# Side-chain swaps in a minibinder against NusB

The starting design was a helical minibinder of 79 residues, modelled with its second helix lying against the transcription antitermination protein NusB from Candidatus Paracaedibacteraceae.

Target sequence: MTNAKTITLKGRSAARLAAVQAMYQIDIEPTDPRIVIGQFISLRFKKPEQYHMKNPDISLFETLVIETLANKNQYDDFITQVLSRDWTLDRLESVLKSILRCGVCELDQQRETPKAVIINEYVNLTKTFYDGQEPGFINASLDKLAQMLER

Starting design: HKTAEELLEGASKETRVNLLFMLLANFKIKLTPESMEVFEALTKGEISYEELVKRVARVSGRSEEEVKRVIEEFFKLIQ

The two are predicted to dock like this:
Amino acid sequence: MTNAKTITLKGRSAARLAAVQAMYQIDIEPTDPRIVIGQFISLRFKKPEQYHMKNPDISLFETLVIETLANKNQYDDFITQVLSRDWTLDRLESVLKSILRCGVCELDQQRETPKAVIINEYVNLTKTFYDGQEPGFINASLDKLAQMLER
Amino acid sequence: HKTAEELLEGASKETRVNLLFMLLANFKIKLTPESMEVFEALTKGEISYEELVKRVARVSGRSEEEVKRVIEEFFKLIQ
Repeated sequence: MTNAKTITLKGRSAARLAAVQAMYQIDIEPTDPRIVIGQFISLRFKKPEQYHMKNPDISLFETLVIETLANKNQYDDFITQVLSRDWTLDRLESVLKSILRCGVCELDQQRETPKAVIINEYVNLTKTFYDGQEPGFINASLDKLAQMLER
Repeated sequence: HKTAEELLEGASKETRVNLLFMLLANFKIKLTPESMEVFEALTKGEISYEELVKRVARVSGRSEEEVKRVIEEFFKLIQ
């Protein structure tokens, strides 16, 4: 067994992780989302062992990346409204920002999925990478965003 | 057969982002101005292997040897 920590997500959870990673990548260096989606599908999704993913829900992944980016200004405005002054969007760390963007997008776009399931999924994603205040911050922020979206 | 240092030097943006998420999962690095600088330098390709190991060890509280091993395992997985 390797000493490197390997976390493998499946199906819809894998799609959410991939979407967060894709949004992070686009935020660091703006690129056509279709190019990034193609790279994930042709590279990461063909080698799931290498990228902590198994059988990702490709349709959900594509929807999250496309719709999050297409509505980025609106979703960033919503996120700004639920943040305090001390947590302005420009000061928020880019991984957490990507989690919130994908989370609000899924809350807005995936109305057939219970909001508690969506929120818990992004909180669990956050727990994968952080064990401080970050998961609680994501939980509280997505709760407020769901209220704004009348979820 | 390339070393982790050689593989990092030639790594694409995609590979560097994936390595960032691997390091976060393994070490759960506290978000501070220092650690955020390390994350940015890694993803932009603006950090040498030796400096990456040193800074990740510092911000994670782990030994340089443990950091090297995680990075080496990462590159073994994607080769």

In binder helix 2, Phe21 sat among target Val20, Gln21, Tyr24, Val95 and Phe129. Binder Val17 and Leu20 leaned on target Tyr24, while binder Leu24 and Ala25 met target Phe129. Binder Lys13 and Glu14 formed salt bridges with target Glu29 and Arg44, respectively, and the loop after helix 2 lay along target Phe129 to Asp131.

All structures and binding effects described here were predicted by computation, not measured in experiments. Each variant was made from, and compared with, the best design so far, called the reference.

## 1. Phe21 to Tyr and Lys28 to Arg

Swapping binder Phe21 to Tyr and Lys28 to Arg lowered predicted affinity. Phe21 had occupied the middle of the interface, and Lys28 had hydrogen-bonded to the backbone of target Lys127. The variant could not be placed reliably, and the effects of the two swaps could not be separated.

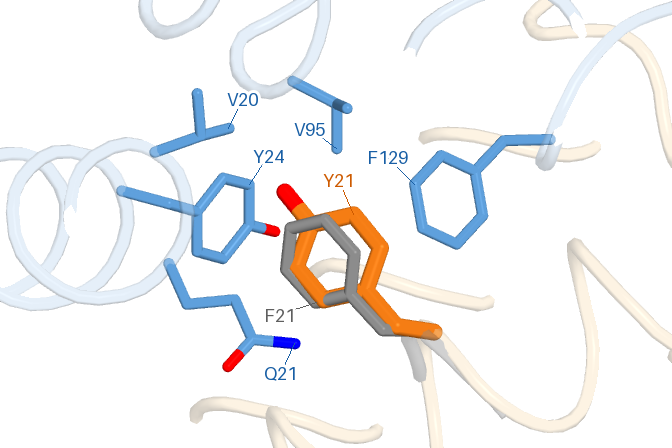
Binder Phe21 (gray) to Tyr (orange), overlaid on the reference pose, with target Val20, Gln21, Tyr24, Val95 and Phe129 in blue. Here and below, any dashes link polar atoms that lie close in one sampled model; a bond that most other predictions lack is treated as absent in the text.

## 2. Phe21 to Val and Glu73 to Gly

The variant combining binder Phe21 to Val with Glu73 to Gly was far inferior by the score, and its placement was uncertain. Valine probably could not span the surface covered by the ring. Glu73 had no persistent target contact, but glycine could have destabilized helix 5, so either swap may have contributed.

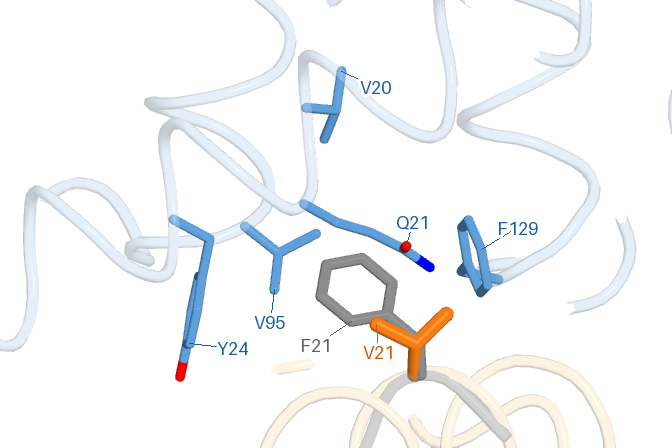
Binder Phe21 to Val, overlaid on the reference pose, with target Val20, Gln21, Tyr24, Val95 and Phe129.

## 3. Thr43 to Ser and Ile78 to Val

With binder Thr43 to Ser and Ile78 to Val, predicted affinity was much higher, and this variant became the reference. Thr43 had rested against target Tyr24, whereas serine only grazed target Tyr24 and Ile28. Val78 gave up a marginal contact with target Gln50.

The binder shifted, and its Glu14 gained a hydrogen bond to target Gln39 while the salt bridges to target Glu29 and Arg44 were lost. Smaller side chains may have let it settle more favorably, though neither swap was tested alone.

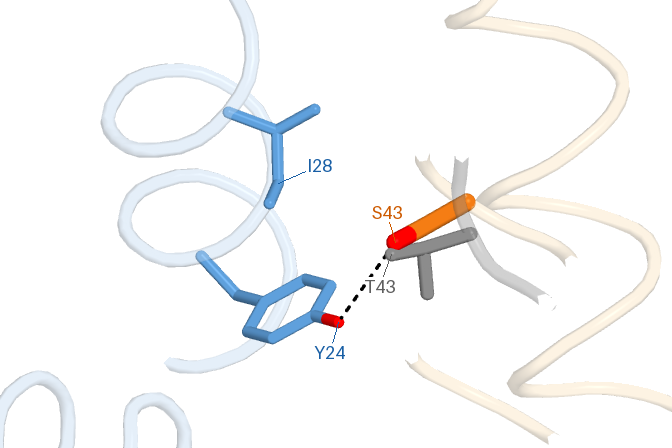
Binder Thr43 to Ser, with target Tyr24 and Ile28.

## 4. Val17 to Tyr

Changing binder Val17 to Tyr left predicted affinity about the same, and the reference was retained. Valine had touched target Tyr24 and Gln25, whereas tyrosine kept only Gln25. Binder Lys13 regained its salt bridge to target Glu29, perhaps offsetting losses that included the hydrogen bond to target Gln39.

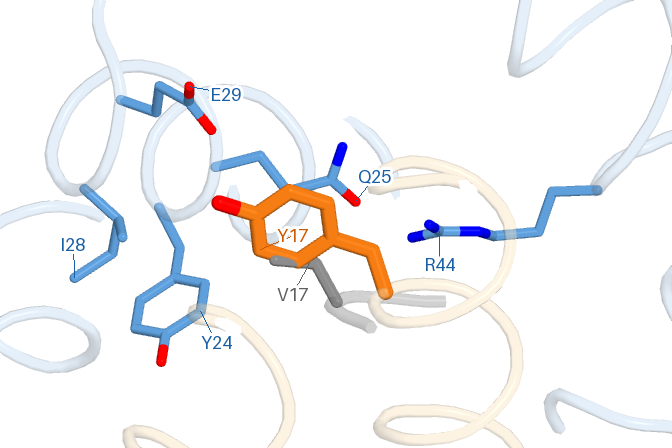
Binder Val17 to Tyr, with target Tyr24, Gln25, Ile28, Glu29 and Arg44.

## 5. Glu40 to Phe

The binder carrying Glu40 to Phe was predicted to bind much more weakly. Glutamate had lain near the like-charged target Glu93, and phenylalanine met target Ile28 in a shifted pose. Trading repulsion for a nonpolar contact would ordinarily help, so these contacts did not explain the result.

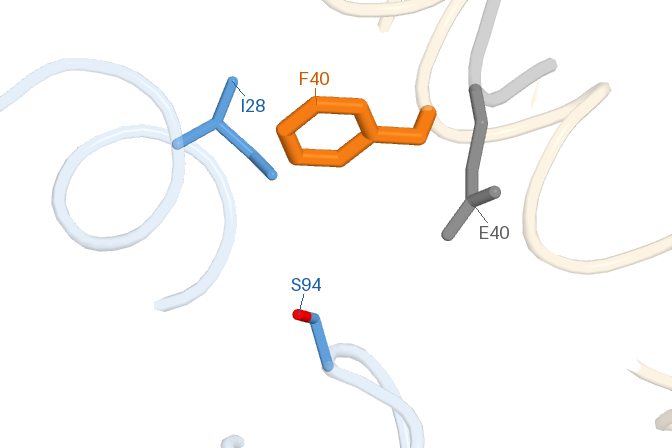
Binder Glu40 to Phe, with target Ile28 and Ser94.

## 6. Asn18 to Lys

Predicted affinity was far lower after binder Asn18 to Lys. Asparagine had hydrogen-bonded to target Arg44, and no dependable pose emerged with lysine. A longer, positively charged side chain would plausibly forfeit that bond and repel the arginine.

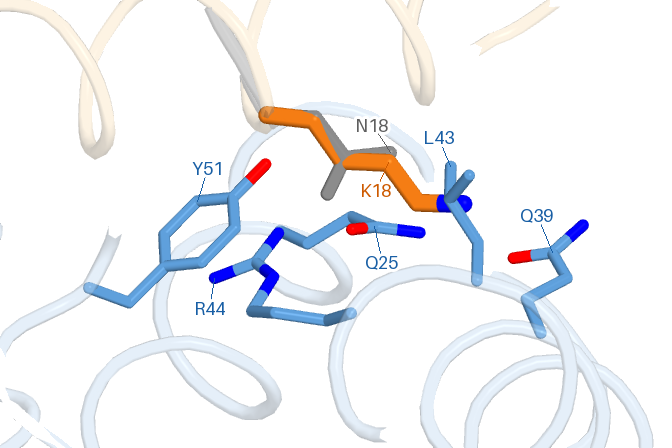
Binder Asn18 to Lys, overlaid on the reference pose, with target Gln25, Gln39, Leu43, Arg44 and Tyr51.

## 7. Glu40 to Ala

Binder Glu40 to Ala was far inferior by the score. Alanine made no lasting target contact, and as the pose moved, the hydrogen bond to the backbone of target Lys127 passed from binder Lys30 to Lys28. Since both large and small nonpolar replacements fared badly, glutamate may have helped set the binder's fold or orientation despite the nearby like charge.

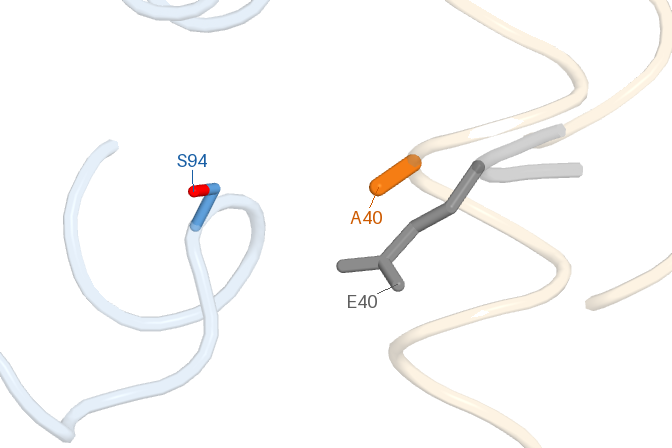
Binder Glu40 to Ala, with target Ser94.

## 8. Lys44 to Arg

Swapping binder Lys44 to Arg gave higher predicted affinity, and the change was carried forward. Neither side chain engaged the target consistently from this site in helix 3, and binder Glu14 lost its hydrogen bond to target Gln39. The contacts left the gain unexplained.

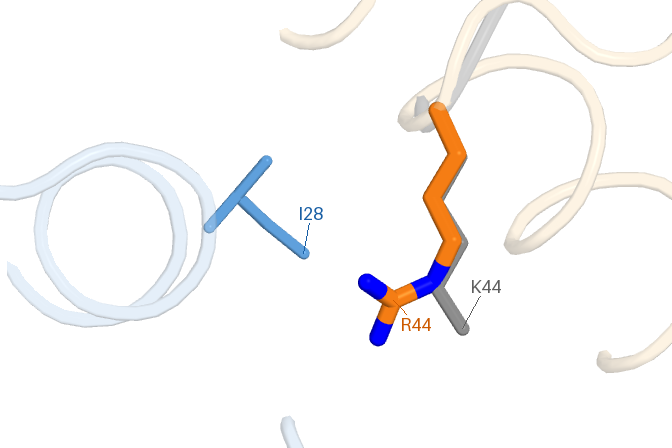
Binder Lys44 to Arg, with target Ile28.

## 9. Ser43 to Tyr

With Ser43 to Tyr, the binder was predicted to bind more weakly. Tyrosine pressed against target Ile28, which serine had only brushed, but binder Leu20 left target Tyr24 and binder Asn18 lost a hydrogen bond to target Tyr51. Bulk on helix 3 may have disturbed the seating of helix 2.

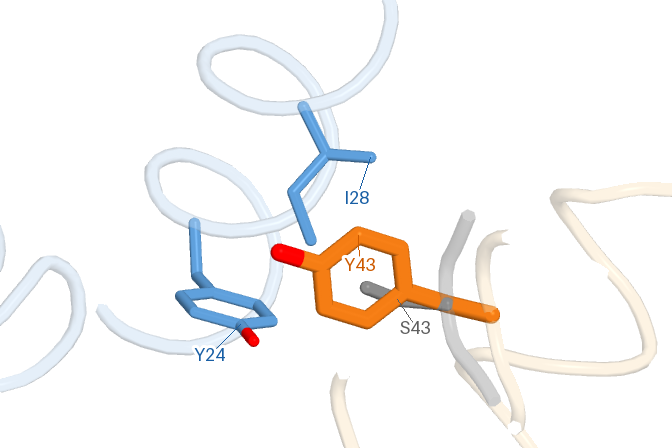
Binder Ser43 to Tyr, with target Tyr24 and Ile28.

## 10. Phe21 to Tyr and Ala25 to Val

Together, binder Phe21 to Tyr and Ala25 to Val gave much lower predicted affinity. In the reference, Phe21 had contacted target Gln21, Tyr24 and Phe129, and Ala25 had met target Tyr51 and His52. Enlarging two residues on one helical face may have crowded the interface, but the variant's pose was too uncertain to tell.

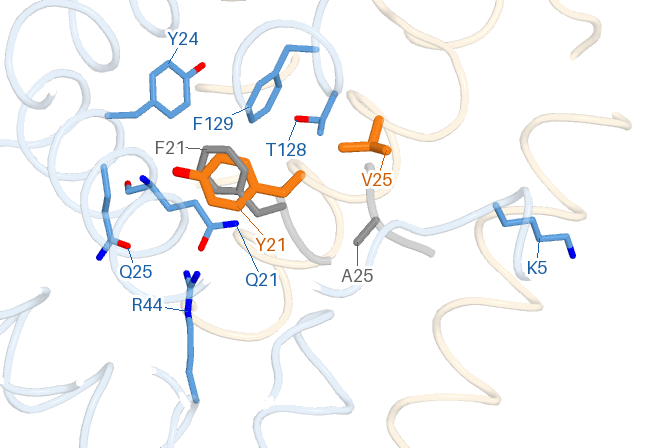
Binder Phe21 to Tyr and Ala25 to Val, with target residues including Gln21, Tyr24 and Phe129.

## 11. Lys13 to Leu

Binder Lys13 to Leu was superior by the score and became part of the reference. Lysine had touched target Glu29 without a salt bridge in the preceding reference. Leucine kept that contact and added target Gln25 and Ile28, while binder Ser43 gained a hydrogen bond to target Tyr24. A branched nonpolar side chain apparently suited Ile28 and the carbon portions of its polar neighbors.

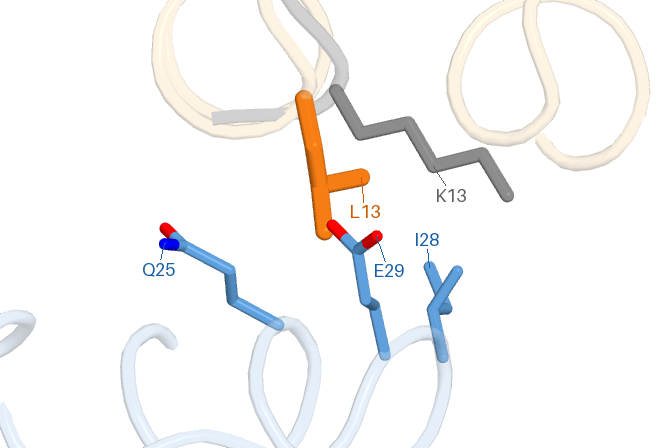
Binder Lys13 to Leu, with target Gln25, Ile28 and Glu29.

## 12. Lys30 to Met

Predicted affinity was lower with binder Lys30 to Met. This loop lysine had formed a salt bridge with target Asp131 and a hydrogen bond to the backbone of target Lys127. Methionine held no stable contact, and the binder moved. Removal of the charged amine probably accounted for the decline, although binder Lys28 took over the hydrogen bond.

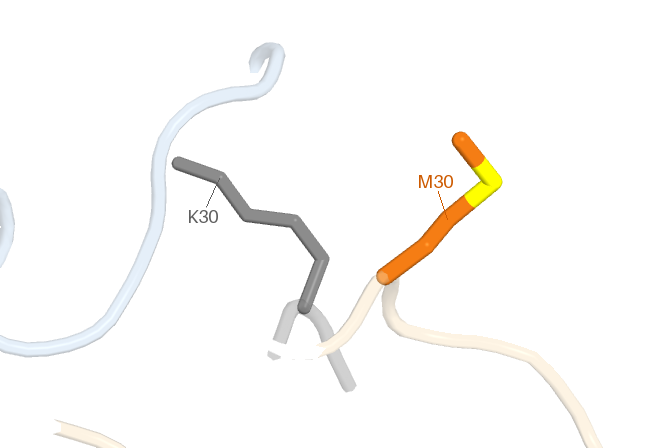
Binder Lys30 to Met, with the earlier binder overlaid on the new pose and no target residue near enough to draw.

## 13. Phe21 to Tyr

On its own, binder Phe21 to Tyr was far inferior by the score. The ring still met target Gln21, Tyr24 and Phe129, but exchanged target Val95 for Tyr51. The added hydroxyl was probably poorly accommodated in this largely nonpolar site, which could also have contributed to the results for variants 1 and 10.

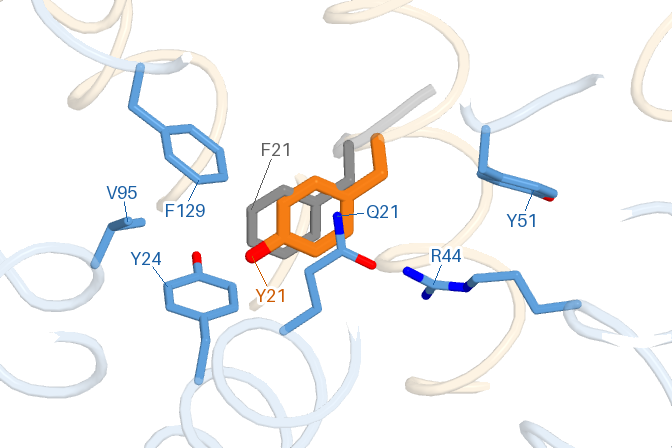
Binder Phe21 to Tyr, with target Gln21, Tyr24, Arg44, Tyr51, Val95 and Phe129.

## 14. Val17 to Gln

The binder with Val17 to Gln was predicted to bind more weakly. Glutamine preserved the contacts with target Tyr24 and Gln25, but that tyrosine lost its contact with binder Leu20 and its hydrogen bond with binder Ser43. Given that tyrosine had been tolerated at position 17, the penalty may have reflected polarity more than size.

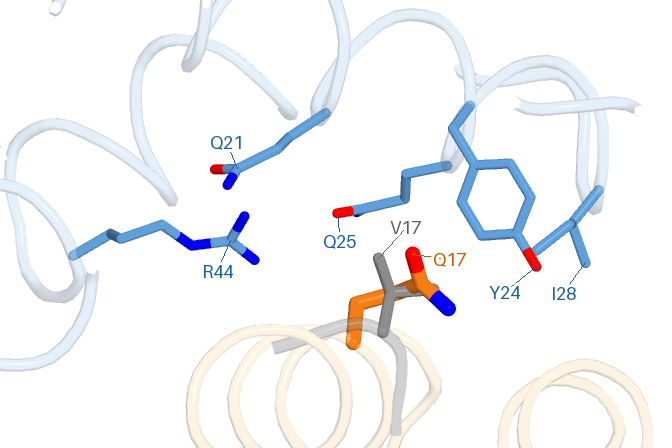
Binder Val17 to Gln, with target Gln21, Tyr24, Gln25, Ile28 and Arg44.

## 15. Phe21 to Asp

Much lower predicted affinity followed binder Phe21 to Asp, and no trustworthy placement was found. The swap removed the ring that had met target Tyr24, Val95 and Phe129, and burying a carboxylate among those residues would likely be costly.

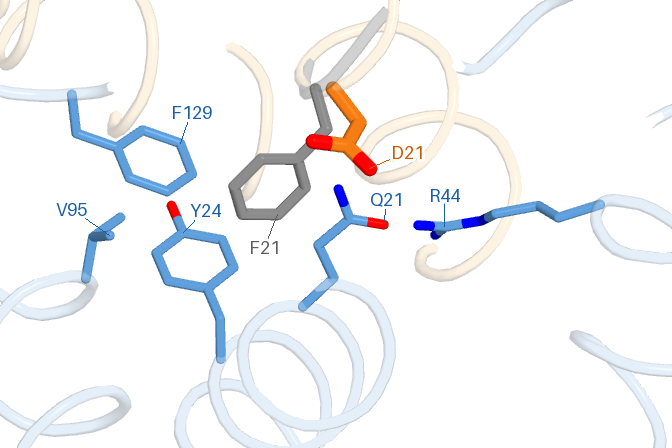
Binder Phe21 to Asp, overlaid on the reference pose, with target Gln21, Tyr24, Arg44, Val95 and Phe129.

## 16. Leu31 to Trp

Binder Leu31 to Trp was inferior by the score. Tryptophan retained leucine's contacts with target Val95, Phe129 and Tyr130, including the backbone hydrogen bond to Phe129, and also reached target Tyr24. However, binder Phe21 lost target Val95, suggesting that the large indole intruded on existing packing.

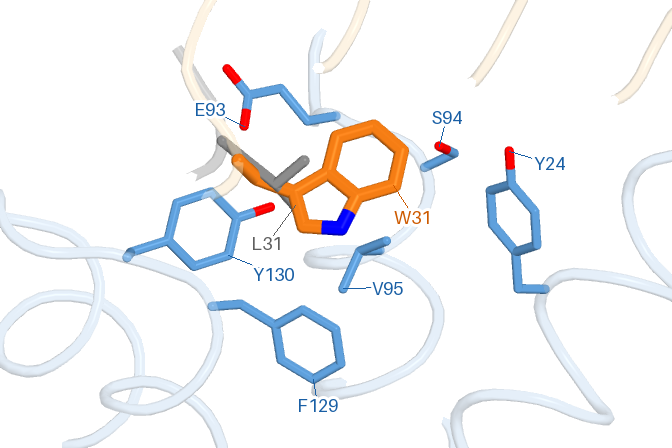
Binder Leu31 to Trp, with target Tyr24, Glu93, Ser94, Val95, Phe129 and Tyr130.

## 17. Phe21 to Val

With Phe21 to Val alone, the binder was predicted to bind far more weakly. Valine touched target Gln21 and Arg44 but lost target Tyr24, Val95 and Phe129. Nonpolar character thus seemed insufficient without the reach and flat face of the phenyl ring.

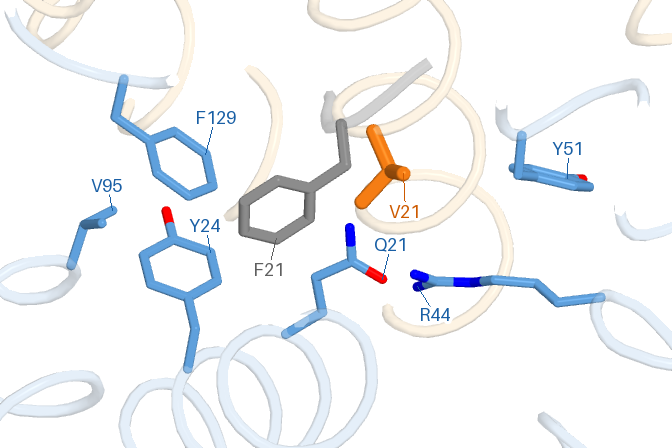
Binder Phe21 to Val, with target Gln21, Tyr24, Arg44, Tyr51, Val95 and Phe129.

## 18. Leu31 to Pro

The binder carrying Leu31 to Pro was predicted to bind more tightly and became the reference. Proline, which has no backbone amide hydrogen, gave up the hydrogen bond with target Phe129 and lay against target Glu93, Tyr130 and Glu134. In the shifted pose, binder Phe21 regained target Val20, and binder Leu24 reached target Val95 and Tyr130. A stiffer loop may have seated helix 2 well enough to outweigh the hydrogen bonds lost here and at binder Asn18 and Lys30.

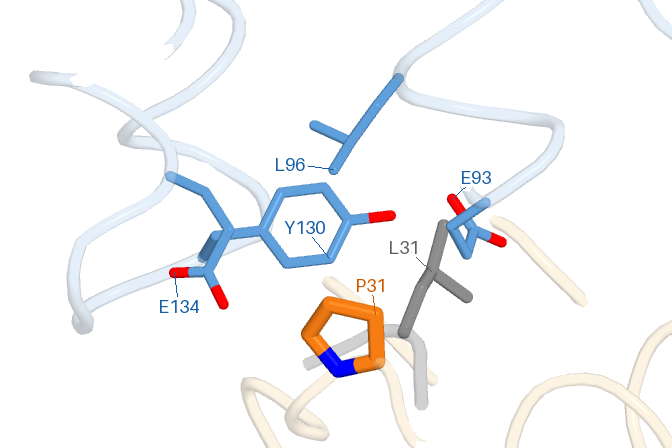
Binder Leu31 to Pro, with the earlier binder overlaid on the new pose, beside target Glu93, Leu96, Tyr130 and Glu134.

## The final design and the target's preferences

Variant 18 was the best overall, far superior to the start by the score, and its interface was modelled with confidence. It carried Lys13 to Leu, Leu31 to Pro, Thr43 to Ser, Lys44 to Arg and Ile78 to Val.

Final design: HKTAEELLEGASLETRVNLLFMLLANFKIKPTPESMEVFEALSRGEISYEELVKRVARVSGRSEEEVKRVIEEFFKLVQ

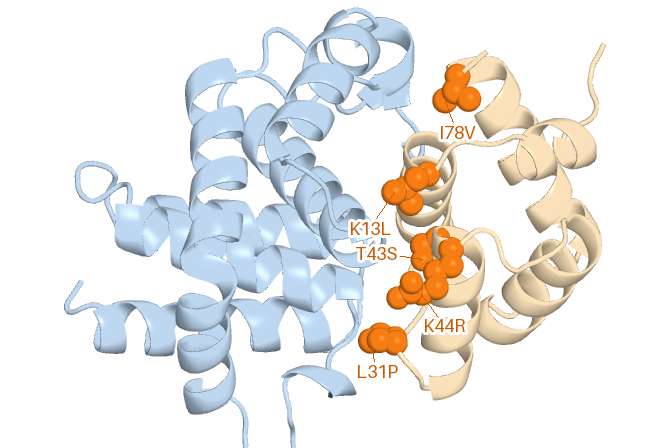
The final complex, with the target in pale blue, the binder in pale orange and side chains that differ from the start as orange spheres.

The predictions favored a largely nonpolar face on binder helix 2, centered on Phe21 and covering target Tyr24, Val95 and Phe129. On the binder, leucine was preferred at 13 and valine or tyrosine suited 17, while Leu20, Leu24 and Ala25 completed the face. At the margins, binder Glu14 paired with target Arg44, binder Asn18 met target Tyr51, and a loop lysine, finally Lys28, bonded to the backbone of target Lys127. The predictions also favored binder Pro31, probably a small polar residue at 43, and, for reasons the contacts did not reveal, binder Glu40 and Arg44.

The binder swaps to avoid, by these predictions, were tyrosine, valine or aspartate at 21, lysine at 18, and phenylalanine or alanine at 40. Smaller penalties came with glutamine at 17, methionine at 30, and bulky aromatics at 31 or 43, which gained contacts of their own while helix 2 lost some of its packing.